Engineer: The target is an archaeal DUF2286 domain-containing protein, and the binder is an antibody Fv.

Target: MAKSTVHFVLAGKSDYRDLAPIFGEMLKSALIIADQMLEEEEFTMIEQLNLDDLEQNRKPEGYIRKARIRMVFPMDRKEFYFQSYNNKIVDLNKIRESTAAILDGAKINYSVSEDDDISFDINPKKK

Starting design: VH: EVQLVESGGGLVQPGGSLRLSCAASGFLLKYRYIHWVRQAPGKGLEWVSAIQLIIDLTYYADSVKGRFTISRDNSKNTLYLQMNSLRAEDTAVYYCARLASSYDSDGSFFDVWGQGTLVTVSS VL: DIQMTQSPSSLSASVGDRVTITCQASQDIDDDLNWYQQKPGKAPKLLIYDATKLHTGVPSRFSGSGSGTDFTFTISSLQPEDIATYYCQQFDISGNTFGQGTKVEIK

Structure prediction before any mutation:
């Protein structure tokens, strides 16, 4: 069964501000794994837009443009997830491992949820 | 302008070791997936391994796993294939090849290949 | 572990002939199949990707079709410069498999 998403749900008192120092590293790692790393100027612009929201504890846009991988911050939840659109190149297990290592290094409490249930795709609030 | 150049091939005895190099010009290896593909004389292509250089993510074909190791020298924009415990069936021309990026194509294929370097494993 | 079986292993045809090469995967690979051309002493060159899509700069006499397990590569009118060996490739980042190759010659 090919997974298409991996979710990181913040736990305890953690919030978006805790992600601000590591957002760029998490996004860059995922983009490199997906073989779609952006030009430096474009990446810096996207990073800064997200940091502006994260530092104010607001839901950032993430990275949802045309891509092999997206980084999505859903409404109404303290979580983010990566969604693959090309499982032949995008190794979601490696993205999970890399992202978990970055979160662990920042001492952020979280849980990981992976979509093992292929019948789920009609309920957007469970993403 | 964009090139990959393999080197380090030669004659080696069974059980021996050899290190191949893949040097890039016109682009930085560290931002790309680079693959090794080999071709025994008069035979077809066989995938050997892949690496993403920044994060050291590696994949190996079962036929070489445990014997071949990819490594790098970022300062020289160069990738290495260390081949140990060589066997006669490892005799081949070894190519390095670059995976096309999403900026260049929506497909998954090798867009740049080197000229190849010959490894002969024989007594 | 995916096996790619390519047929025929060699063929001879006249200039202007239609040439057909087939490739069969041991399991469903959707459309994740590429076709490469390799001339003697040279590295392979991509012709077709995702089973049917023509790579930039490749002449329109080359085409690909199929999905799932059965794939076909066609040269609609063989030219002298098409003398080469042709390979199909199933691609996955964790491992990929080439067919055995089809050597194409002019009679």

Where is the site?

Analyst: It spans helical residues Ser29, Ile32, Ile33 and Lys94, and loops around Asp35, Arg68 and Lys88. Numbering runs sequentially along each chain; binder residues are marked heavy or light, and the rest are the target's. All structures and binding effects here are computed, not measured.

Engineer: What do heavy Tyr33→Arg and light Ile93→Phe do together?

Analyst: Predicted binding stays about level with the start. Heavy Tyr33 packs against Ile33 and Asp35 and hydrogen-bonds to the Ile33 backbone. Arginine keeps that bond and adds a salt bridge to Asp35, but loses the Ile33 packing. Light Phe93 retains isoleucine's contacts with Lys88 and Ile89 and reaches Val90 and Asp91. Gains and losses may cancel, and neither edit is kept.

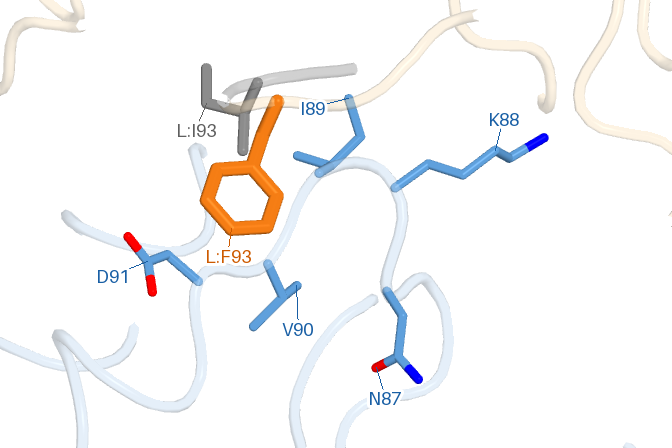
Light Ile93→Phe is shown near target Lys88, Ile89, Val90 and Asp91, with the old side chain gray, the new one orange and target residues blue. Dashes in these pictures mark polar contacts in a single prediction; the text counts only contacts that most of the models share.

Engineer: How about light Phe91→Leu with light Ile93→Leu?

Analyst: This variant is predicted to diminish binding sharply. In the starting design, light Phe91 grazes Lys88 and Ile89 while light Ile93 rests against both. The leucines yield no reliable pose. They are still hydrophobic, so shape may matter, but neither can be singled out.

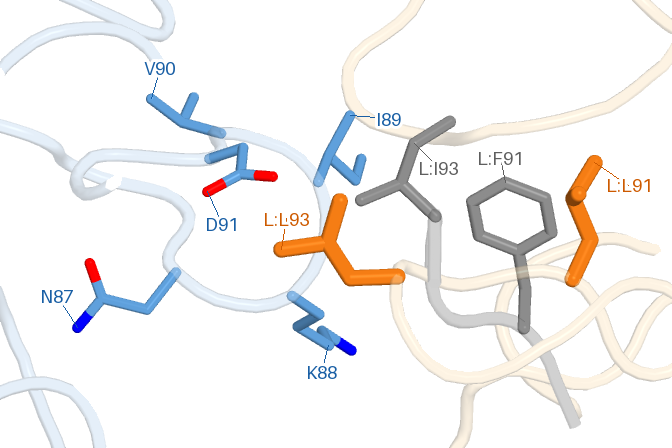
Light Phe91→Leu and Ile93→Leu appear beside target Lys88 and Ile89.

Engineer: And heavy Tyr59→His with heavy Ser108→Arg?

Analyst: Together they are predicted to diminish binding greatly, leaving the docking uncertain. Heavy Tyr59 hydrogen-bonds to Asp91, which a shorter histidine might not reach. Heavy Ser108 sits against Ile89, where arginine would bring bulk and positive charge near Arg68 and Lys88. Either could be responsible.

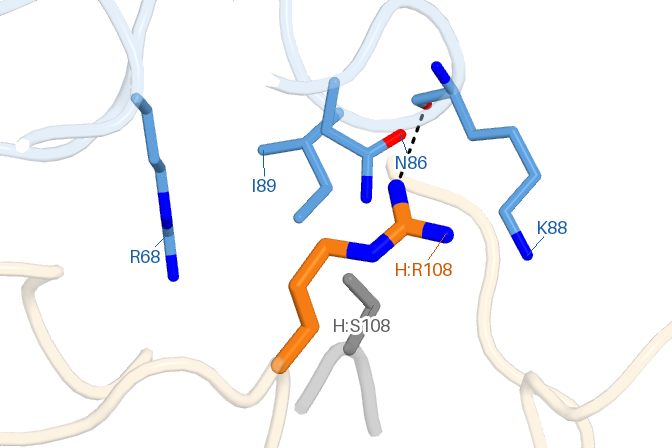
Heavy Ser108→Arg is drawn with target Arg68, Asn86, Lys88 and Ile89.

Engineer: What comes of heavy Tyr103→Pro and heavy Ser105→Thr?

Analyst: The pair is predicted to boost binding and becomes the current lead. Both original CDR-H3 residues only skim the target. Heavy Pro103 still just brushes Gln36, but heavy Thr105 packs against Ala67 and bonds through its backbone to Asn86. Heavy Ser101 gains a bond to the Asp35 backbone, while heavy Ser102 leaves Arg68. Proline's rigidity and threonine's extra methyl may help seat the loop.

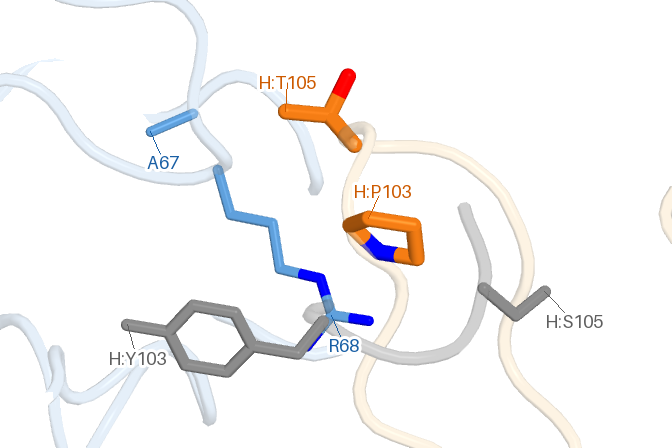
Heavy Tyr103→Pro and Ser105→Thr are shown near target Ala67 and Arg68, with the old binder laid onto the new pose.

Engineer: What about light Ile93→Asn alone?

Analyst: It is predicted to diminish binding severely, and no trustworthy pose emerges. The isoleucine makes a backbone-to-backbone hydrogen bond with Lys88 and lies against Lys88 and Ile89. Asparagine could make the same bond, so the likely problem is a polar amide replacing hydrophobic packing.

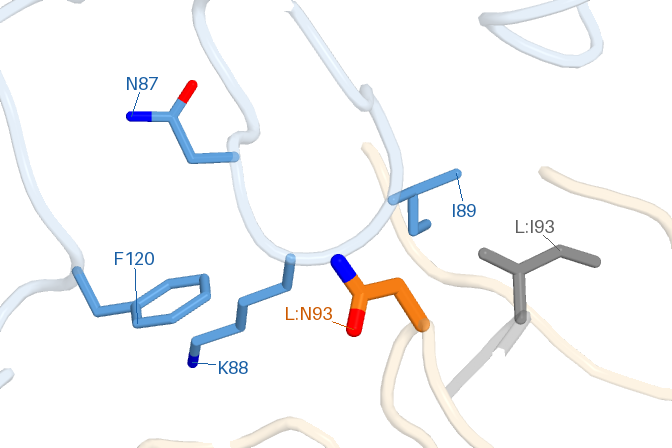
Light Ile93→Asn appears with target Asn87, Lys88, Ile89 and Phe120.

Engineer: How does heavy Gln52→Arg fare?

Analyst: It is predicted to diminish binding relative to the current lead. Glutamine simply packs against Ile32; arginine adds a bond to that residue's backbone and a salt bridge to Asp35. However, heavy Arg32 loses its own salt bridge to Asp35, and heavy Ser101 loses its bond there. The newcomer seems to displace existing partners, which gains elsewhere do not offset.

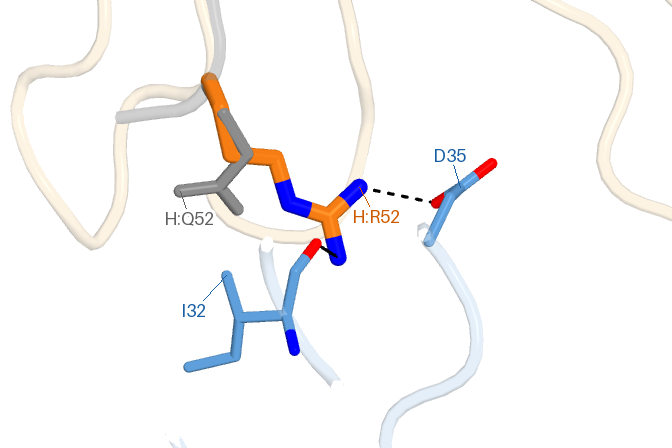
Heavy Gln52→Arg is shown beside target Ile32 and Asp35.

Engineer: And heavy Gln52→Glu with heavy Ser101→Tyr?

Analyst: That combination is predicted to diminish binding steeply, with no dependable pose. Glutamate would put negative charge against Ile32 and near Asp35. Tyrosine would put a large ring where the small heavy Ser101 bonds to the Asp35 backbone. Repulsion and crowding are both plausible.

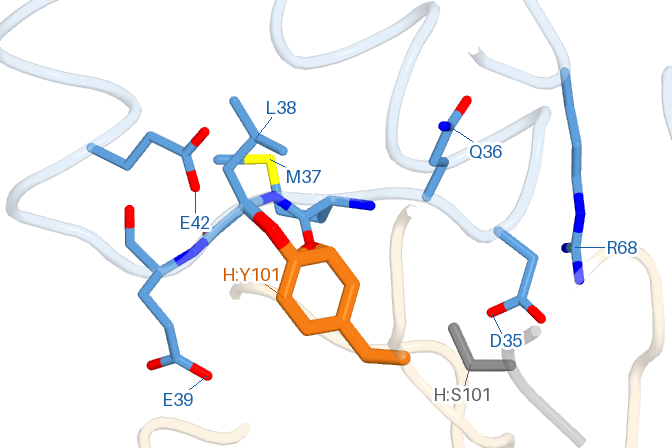
Heavy Ser101→Tyr is drawn among target Asp35, Gln36, Met37, Leu38 and Arg68.

Engineer: What follows from heavy Ile55→Val and heavy Asp106→Gly?

Analyst: These edits are predicted to boost binding, and both join the current lead. Valine keeps isoleucine's packing on Ile32 and Ile33 and also meets Ser29. Heavy Asp106 scarcely reaches Arg68, whereas glycine bonds through its backbone to Asn86. Heavy Ser102 gains a backbone bond to Arg68, although light Asp32 loses its salt bridge to Lys88. Glycine's flexibility may let CDR-H3 settle, but the edits' contributions cannot be separated.

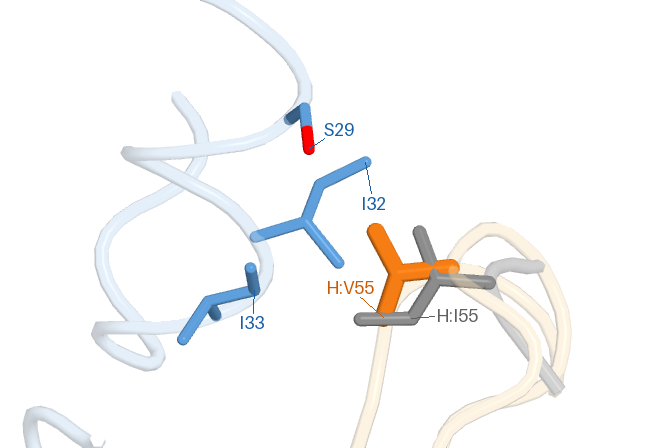
Heavy Ile55→Val is shown against target Ser29, Ile32 and Ile33.

Engineer: What does heavy Tyr33→Arg do by itself on this lead?

Analyst: Here it is predicted to diminish binding heavily. Tyrosine's ring covers Ile33 and Asp35, and arginine gives no credible pose in its place. The earlier neutral result may have depended on light Phe93 or on residues that have since changed.

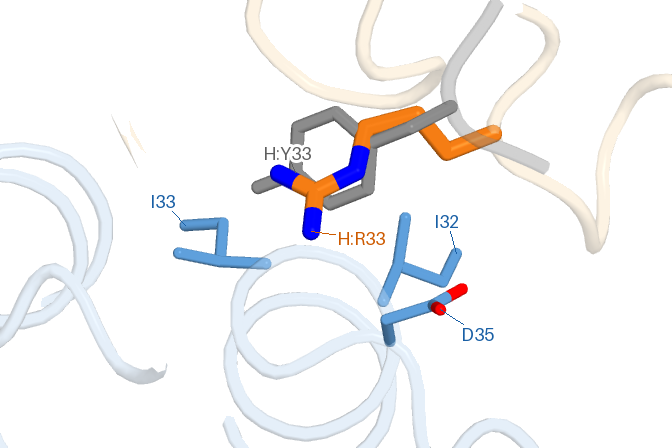
Heavy Tyr33→Arg appears near target Ile32, Ile33 and Asp35.

Engineer: How about heavy Tyr31→Phe with heavy Ile54→Asn?

Analyst: The variant is predicted to diminish binding by a wide margin. Heavy Phe31 packs against Ile32, which tyrosine only grazes, and heavy Asn54 still touches it as isoleucine does. But heavy Val55 loses Ser29 and Ile32, and heavy Asp104 loses its backbone bond to Gln36. A polar amide may suit this hydrophobic patch poorly, though it is not tested alone.

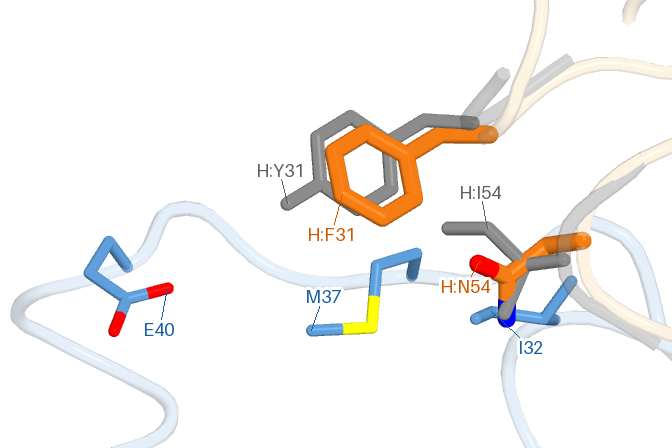
Heavy Tyr31→Phe and Ile54→Asn are drawn with target Ile32, Met37 and Glu40.

Engineer: And light Asp32→Leu?

Analyst: This edit is predicted to boost binding, so the current lead takes it on. The aspartate, already without its salt bridge, only packs against Lys88. Leucine reaches Ile89 too, probably a better match for that side chain and lysine's hydrocarbon stem. Light Asp28 gains a backbone bond to Lys88, and heavy Gly107 and Ser108 bond to Arg68, while a few other CDR-H3 contacts lapse.

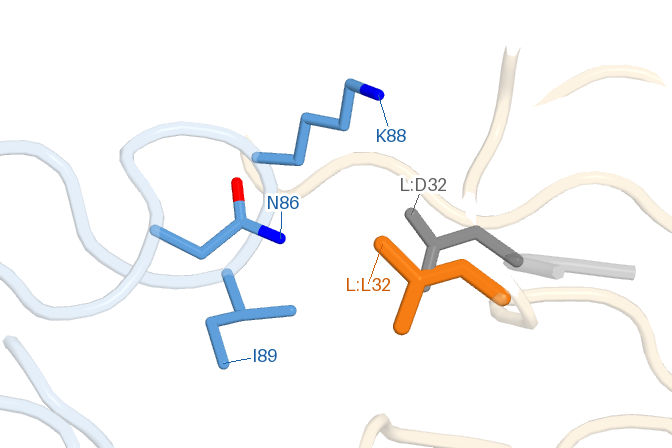
Light Asp32→Leu is shown beside target Asn86, Lys88 and Ile89.

Engineer: With that leucine present, what does heavy Tyr33→Arg do?

Analyst: It is again predicted to diminish binding sharply. Arginine forms a salt bridge with Asp35 but gives up tyrosine's packing and its bond to the Ile33 backbone. Heavy Gln52 and Val55 come off Ile32, and heavy Tyr59 loses Asp91, while heavy Tyr31 gains Met37 and Glu40. In this setting the tyrosine appears to hold its neighbours in position.

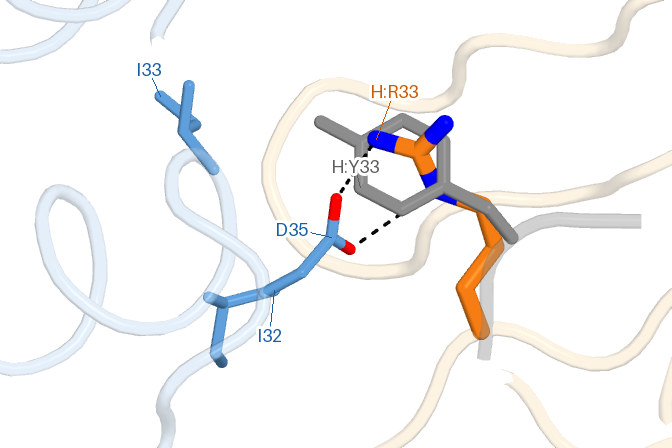
Heavy Tyr33→Arg is drawn with target Ile32, Ile33 and Asp35.

Engineer: What about heavy Tyr33→Leu with light Leu32→Ala?

Analyst: These are predicted to diminish binding greatly, and the pose is unresolved. Leucine lacks the hydroxyl for heavy Tyr33's bond to Ile33, and alanine offers much less surface than light Leu32 lays against Lys88 and Ile89. Either loss could explain it.

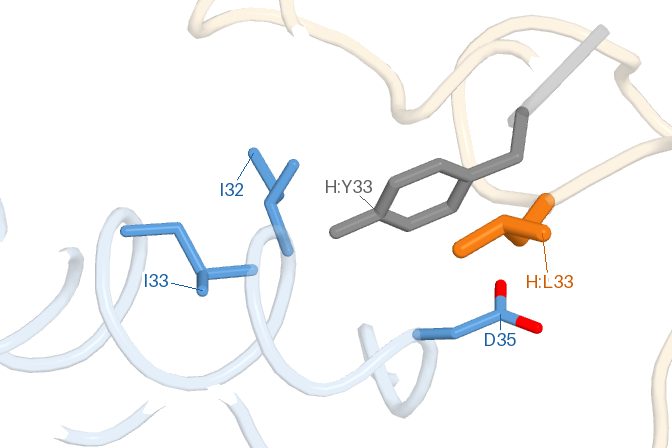
Heavy Tyr33→Leu appears beside target Ile32, Ile33 and Asp35.

Engineer: And light Asp28→Leu with light Asp92→Glu?

Analyst: Predicted binding is essentially unchanged, so neither is adopted. Light position 28 bonds to Lys88 through its backbone, which leucine preserves, and light Glu92 packs against Lys88 as aspartate does. Some contacts disappear, including light Asp30's bond to Asn86, without evident cost.

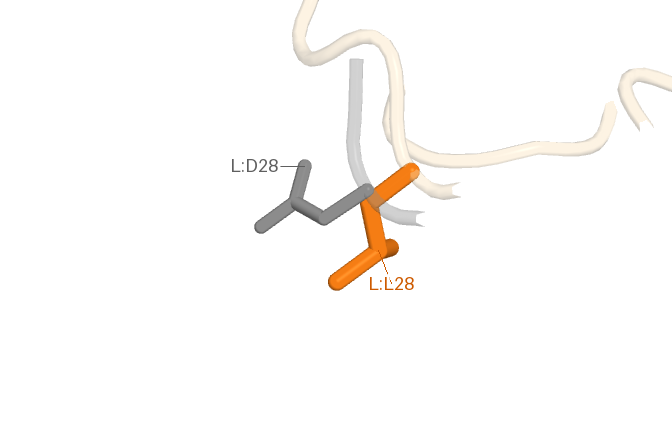
Light Asp28→Leu is shown, with no target residue close enough to be drawn.

Engineer: Which design comes out best overall?

Analyst: The one carrying heavy Ile55→Val, Tyr103→Pro, Ser105→Thr and Asp106→Gly with light Asp32→Leu. It is predicted to bind far better than the start, with a confidently modelled interface.

Final design: VH: EVQLVESGGGLVQPGGSLRLSCAASGFLLKYRYIHWVRQAPGKGLEWVSAIQLIVDLTYYADSVKGRFTISRDNSKNTLYLQMNSLRAEDTAVYYCARLASSPDTGGSFFDVWGQGTLVTVSS VL: DIQMTQSPSSLSASVGDRVTITCQASQDIDDLLNWYQQKPGKAPKLLIYDATKLHTGVPSRFSGSGSGTDFTFTISSLQPEDIATYYCQQFDISGNTFGQGTKVEIK

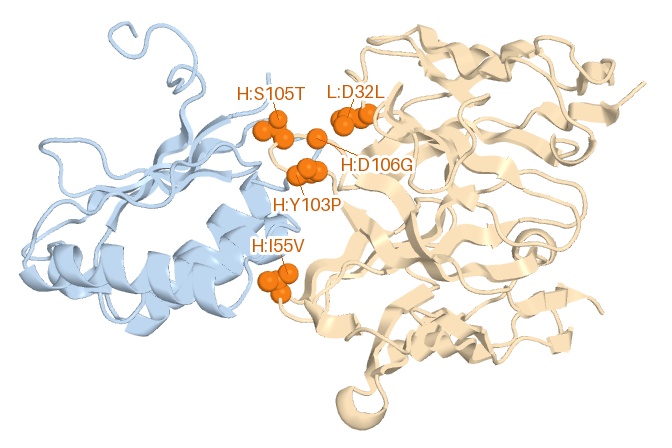
The whole final complex is shown with the target pale blue, the binder pale orange and side chains that differ from the start as orange spheres.

Engineer: So what does this target want from a binder?

Analyst: The predictions favor hydrophobic cover on two patches. At Ile32 and Ile33, that means heavy Ile54 and Val55 beside neutral heavy Gln52, with heavy Tyr33 supplying both a ring and a hydrogen bond. At Lys88 and Ile89, it means light Leu32, Phe91 and Ile93, and shape appears to count as well.

Between the patches, they favor compact CDR-H3 residues: heavy Ser101 bonding to Asp35, heavy Thr105 against Ala67 and Tyr85, and heavy Gly106, Gly107 and Ser108 bonding to Arg68. Heavy Tyr59 adds a bond to Asp91.

They disfavor asparagine at light 93 and arginine at heavy 52 or, on the later leads, heavy 33, even where it pairs with Asp35. Bulk at heavy 101 or 108 and a polar residue at heavy 54 also look risky, though that evidence comes only from paired edits.